The starting design is a 76-residue minibinder modelled against a peptidyl-prolyl cis-trans isomerase from a PVC group bacterium.

Target: MDIRIVLKTSKGDIEATLFASKVPMTAANYLNLATKGFYDGLTFHRVIPDFMIQGGDPEGTGRGGPGYKFGDEFDPSLRHTKPGIFSMANSGPGTNGSQFFITHGPTIWLDGKHSVFGEVTKGMDVVNTISKGDKIVKIEILDSTTALFAAQSENLAKWNAVLKK

Starting design: MKFSKKEKKHGKKVYKNMKKYFEENPDEPVTNIPGMFVSPNGEPLYFPDGVPIDEFFRRMEKFVKKYLDSDDDDDD

The binder's first helix lies along target I48, P49, D50, F51 and W109. The long loop after it runs past target R46, Q54, R63 and S91, and binder F63 reaches from the second helix to target W109. Every structure and outcome here is a model's prediction, untested by experiment. Mutations always refer to the binder.

Binder E28 forms salt bridges with target R46 and K132, while N32 hydrogen-bonds to target R46, Q54 and G62 and lies against N90 and Q99. Where does predicted binding go after E28M and N32S? Down. Methionine has no charge to pair, and the shorter serine keeps only the bonds to target Q54 and G62. Either loss could be responsible.

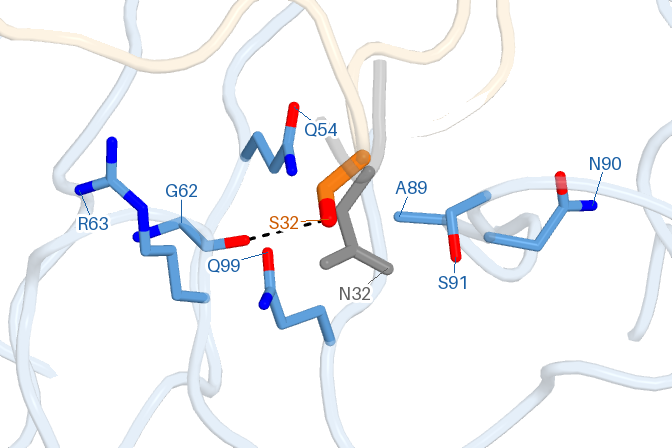
N32S near target Q54, G62, N90 and Q99, with the old side chain gray, the new one orange and target residues blue. Here and below, any dashes link polar atoms that lie close in one sampled model; some don't hold up in repeat predictions, and the text doesn't count them.

Binder M18 rests on target I48 and F51, and F47 grazes target S91. Do M18I and F47M reduce predicted affinity? No, they raise it, and both are carried forward. I18 meets the same hydrophobic pair, while M47 forms a backbone-to-backbone hydrogen bond with target S91. The branched isoleucine may fit more snugly, but the credit cannot be divided.

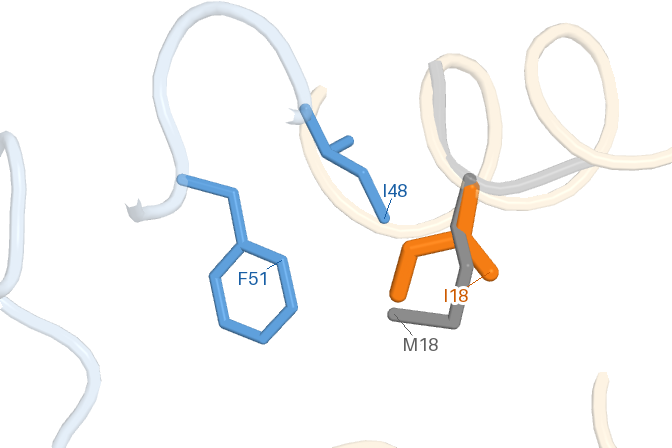
M18I beside target I48 and F51.

T31D and N32L alter a threonine touching target R46 and R63 and the asparagine bonded to target R46, Q54 and G62. Do they give the target a stronger predicted partner than the best design so far? No, a weaker one. D31 makes only glancing contact, and L32 keeps just its backbone bond to target Q54 while leaning on R63. Leucine probably suits this polar site poorly.

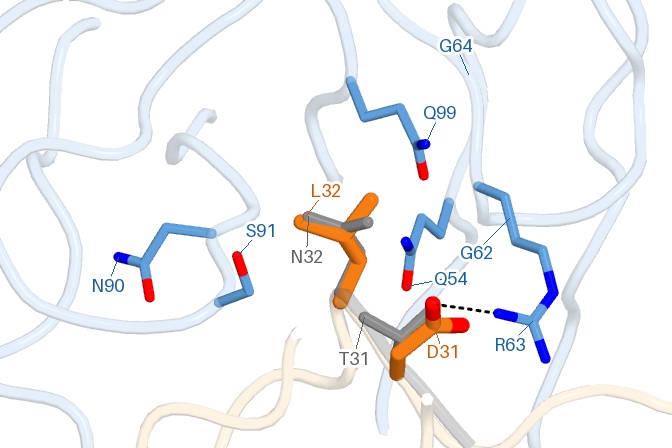
N32L and T31D near target Q54, G62, R63 and N90.

Binder M1 brushes target K113, and M47 bonds to target S91. What happens to predicted binding with M1L and M47Q? It stays about level, and neither is kept. L1 has no lasting contact, and Q47 retains the bond, which runs between backbones and need not depend on methionine.

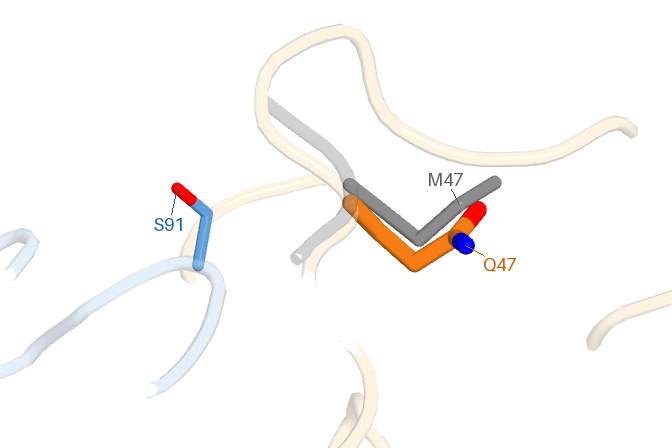
M47Q beside target S91.

Binder Y21 lies on target R46 and I48 and hydrogen-bonds to K132 and the backbone of H45. Does Y21D lower predicted affinity? Yes, greatly. Aspartate gains a salt bridge with target R46 and still touches I48, but both hydrogen bonds vanish. A charge pair apparently cannot replace the ring's broad surface and far-reaching hydroxyl.

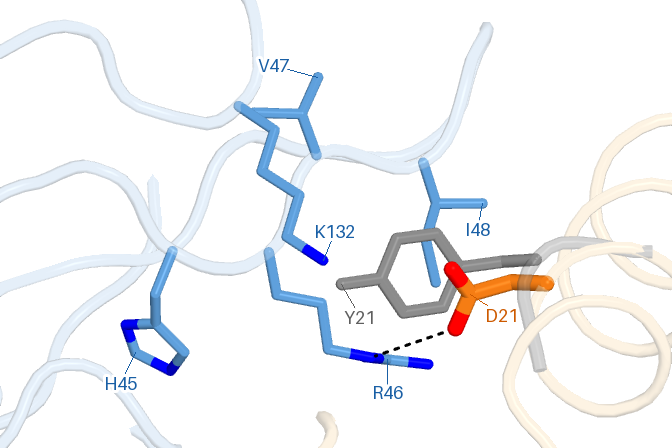
Y21D among target H45, R46, I48 and K132.

N17I replaces a residue bonded to the backbone of target P49, and Y21M replaces the tyrosine spanning target H45, R46, I48 and K132. Is this design a stronger predicted partner? No, a far weaker one. The model cannot place it reliably, so its contacts are unknown. Both new side chains lack the old hydrogen-bonding groups, which may explain the drop.

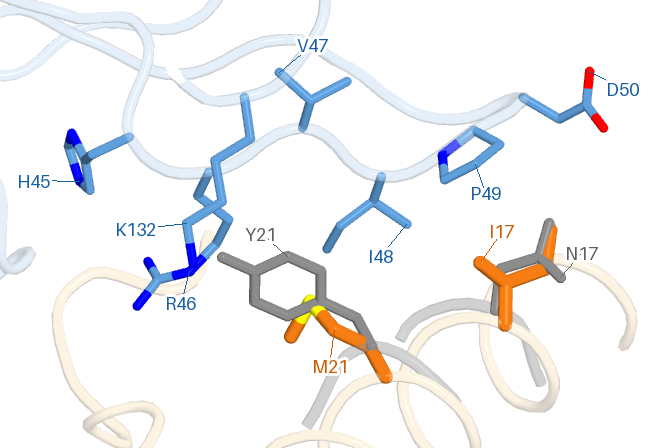
Y21M and N17I with target H45, R46, P49 and K132.

Binder V30 sits in the loop without a persistent target contact. Which way does predicted binding move after V30T? Hardly at all, and valine stays. The similarly shaped threonine also stays clear of the target, so its hydroxyl seems to add nothing.

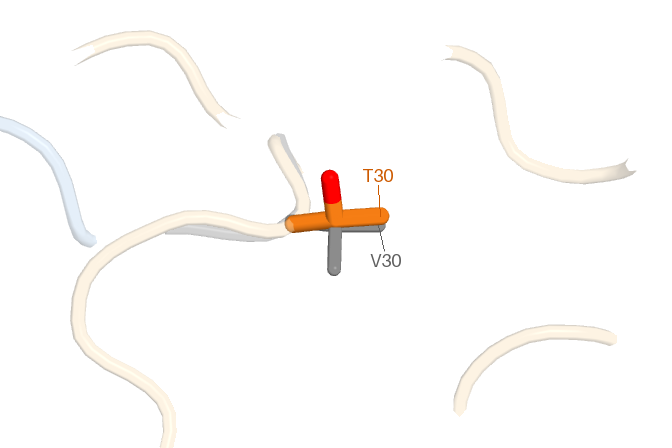
V30T, with no target residue close enough to draw.

M47L changes the residue whose backbone bonds to target S91. Does it cost predicted affinity? No, it leaves it about as is, and is not adopted. Leucine only skims target S91, which suggests that this bond contributes little.

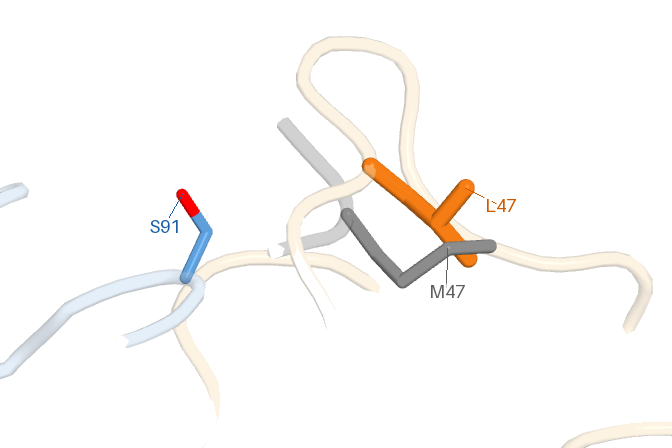
M47L beside target S91.

Binder N25 barely reaches target K132, and I33 lightly touches target R46, I48, Q54, N90 and H114. Are N25Y and I33M expected to make a stronger partner? Yes, and both join the best design so far. Y25 settles against target K132, and M33 against R46, I48 and F51. A broad ring and a longer, flexible side chain plausibly fill gaps, though neither is tried alone.

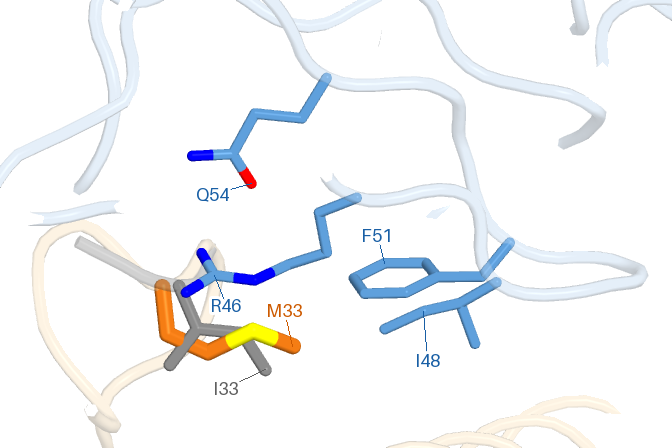
I33M near target R46, I48, F51 and Q54.

Binder Y21 contacts target H45 through I48 and K132, while E28 pairs with target R46 and K132. How does predicted binding respond to Y21Q and E28D? It falls. Q21 keeps only target I48, and D28 only R46. Both smaller residues lose target K132, suggesting that reach matters as well as polarity or charge.

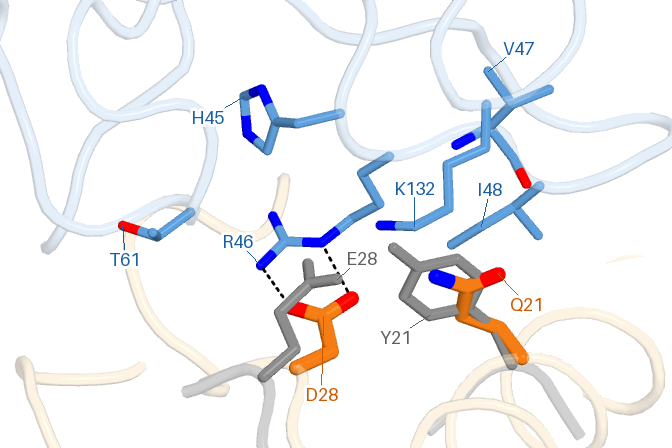
Y21Q and E28D near target H45, R46, I48 and K132.

Binder F3 rests on target I108 and W109, and E7 on I108. Do F3K and E7D weaken predicted affinity? Yes. K3 loses steady contact, and D7 scarcely reaches target I108. Stripping nonpolar cover from this hydrophobic patch is the likely cost.

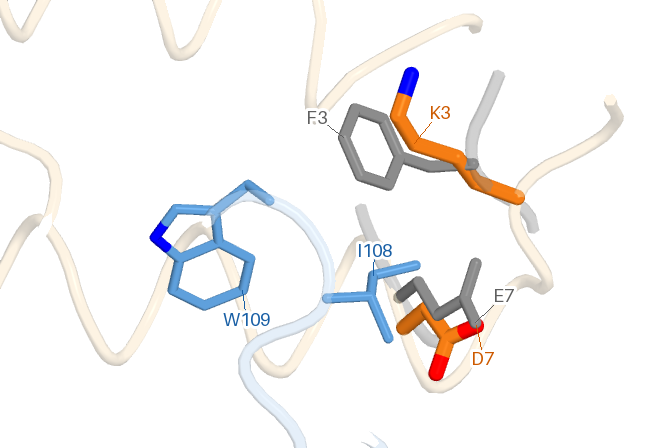
F3K and E7D beside target I108 and W109.

Binder F22 grazes target R46, and F63 lies against target W109. Would F22D and F63W offer a stronger predicted partner? No, a weaker one. W63 still meets target W109, while D22 has no regular contact. These contacts explain little; either mutation might disturb the binder's own packing.

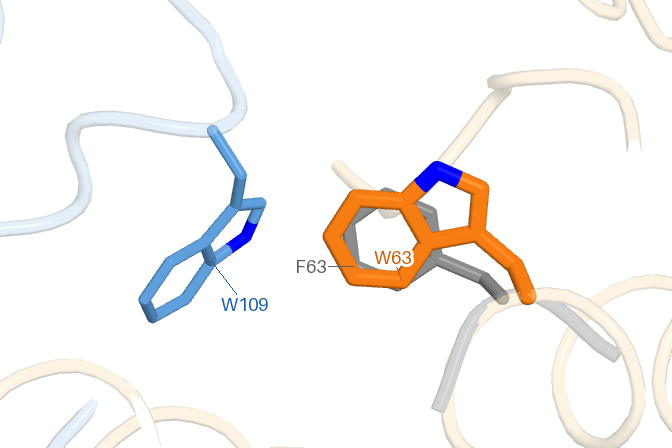
F63W beside target W109.

Binder Y25 leans on target K132, and V38 just touches target K113. Where does predicted binding go with Y25K and V38R? Down. K25 stays against target K132 and R38 reaches target P93, but binder Y21 loses its bond to that lysine. Added positive charge may be unwelcome beside it.

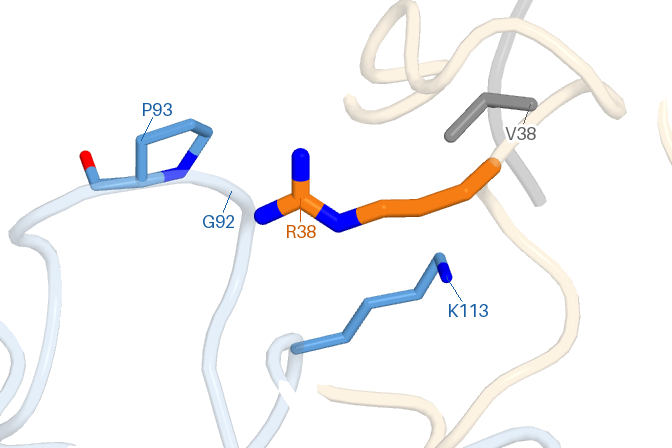
V38R near target G92, P93 and K113.

Binder L45 skims target S91, G92 and P93, while P48 skims target K69 and S91. Do L45Q and P48T reduce predicted affinity? No, it is about unchanged, and neither is retained. Both new residues drift out of contact, so these light touches were probably dispensable.

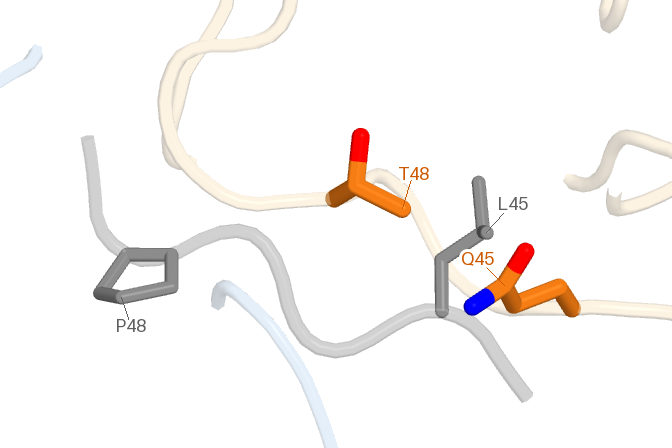
L45Q and P48T, with the old binder laid onto the new pose and no target residue close enough to draw.

Binder N32 hydrogen-bonds to target R46, Q54, G62 and S91, and the backbone of D49 to target R63. Do N32D and D49Y yield a stronger predicted partner? No, a weaker one. D32 gains a bond to target Q99 but loses those to G62 and S91, and Y49 only brushes target R63. Aspartate lacks asparagine's side-chain hydrogen-bond donor, a plausible cause, though D49Y may contribute.

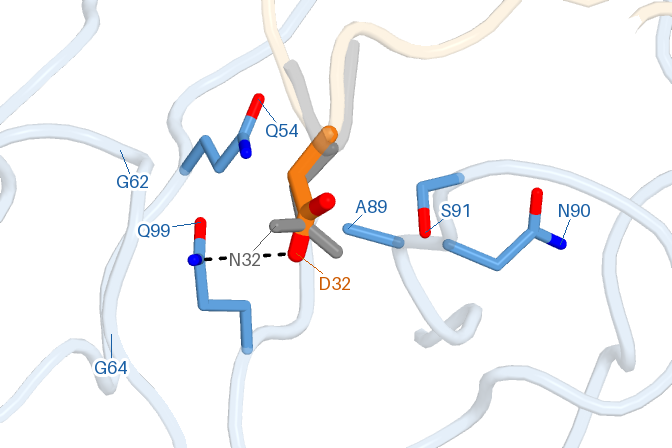
N32D among target Q54, G62, S91 and Q99.

Binder T31 touches target G62 and R63 and hydrogen-bonds to R46 and S91. What becomes of predicted binding after T31D alone? It rises, and the mutation is carried forward. Aspartate keeps the backbone bond to target R46 and adds a salt bridge with R63, the likely source of the gain. This points to N32L as the problem in their earlier pairing, although the surrounding design has since changed.

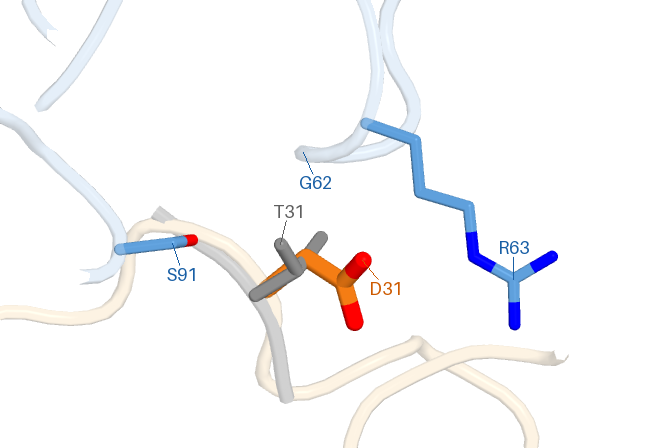
T31D near target G62, R63 and S91.

Binder N17 bonds to the backbone of target P49, and Y46 rests on target S91. Do N17S and Y46V lower predicted affinity? Yes, sharply. Serine preserves the bond, but valine loses contact, and binder M33, P34 and M36 each lose a packing partner. The tyrosine may help position the loop, though its effect is not isolated.

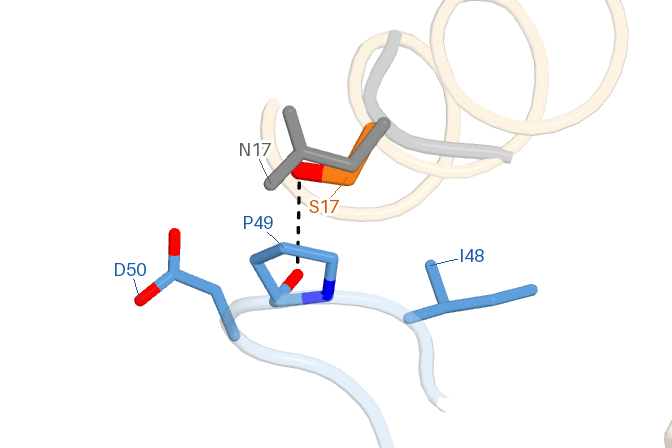
N17S near target I48, P49 and D50.

K16E changes a residue with no steady target contact, and N17S again shortens the one bonded to target P49. Is the result a stronger predicted partner? No, a weaker one. E16 remains out of contact and S17 keeps the bond, so neither contact explains the decline. N17S may carry a cost in both designs, with Y46V deepening it in the previous one.

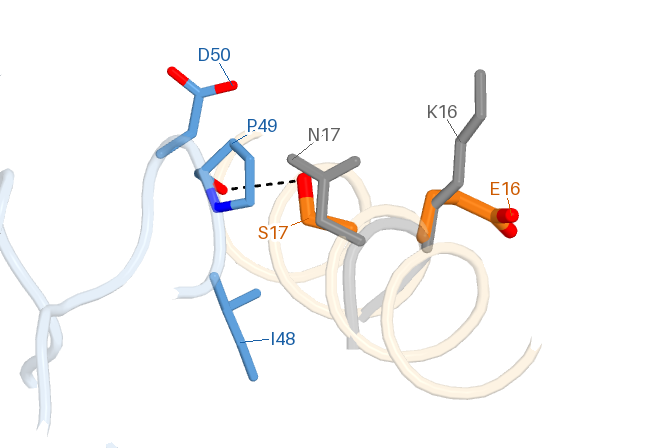
N17S and K16E near target I48, P49 and D50.

The best design overall carries M18I, N25Y, T31D, I33M and F47M. It is predicted to bind far better than the start, with a confidently modelled interface.

Final design: MKFSKKEKKHGKKVYKNIKKYFEEYPDEPVDNMPGMFVSPNGEPLYMPDGVPIDEFFRRMEKFVKKYLDSDDDDDD

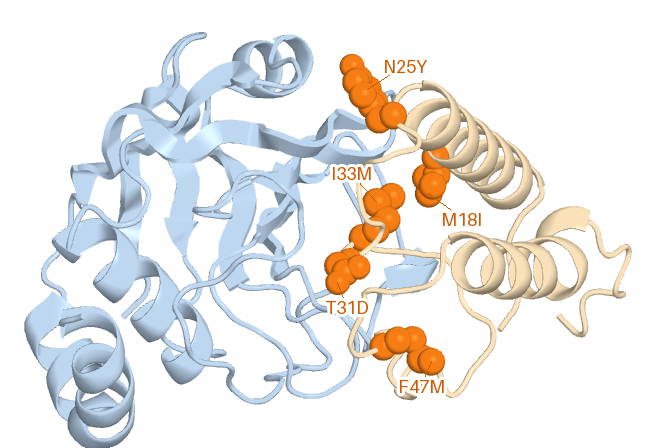
The whole final complex, with the target pale blue, the binder pale orange and side chains that differ from the start as orange spheres.

The predictions favor a binder that covers two hydrophobic patches: binder I18 and M33 on target I48 and F51, and binder F3, V14 and F63 around target I108 and W109. They favor tyrosine at binder position 21, where ring and hydroxyl together engage target H45, R46, I48 and K132, with Y25 alongside. Acidic side chains suit the basic residues within their reach: binder E28 for target R46 and K132, and binder D31 for target R63. Asparagine is preferred at binder position 32, among the polar groups of target Q54, G62 and S91. Binder N17 and Y46 also appear worth keeping, although this evidence, like much of the rest, comes from paired mutations.

The predictions argue against replacing binder Y21 or N32, shortening or neutralizing E28, and trading the aromatic residues at binder positions 3, 22 and 25 for charged ones. Binder positions 1, 30, 45, 47 and 48 tolerate the changes tried, with little predicted gain or loss.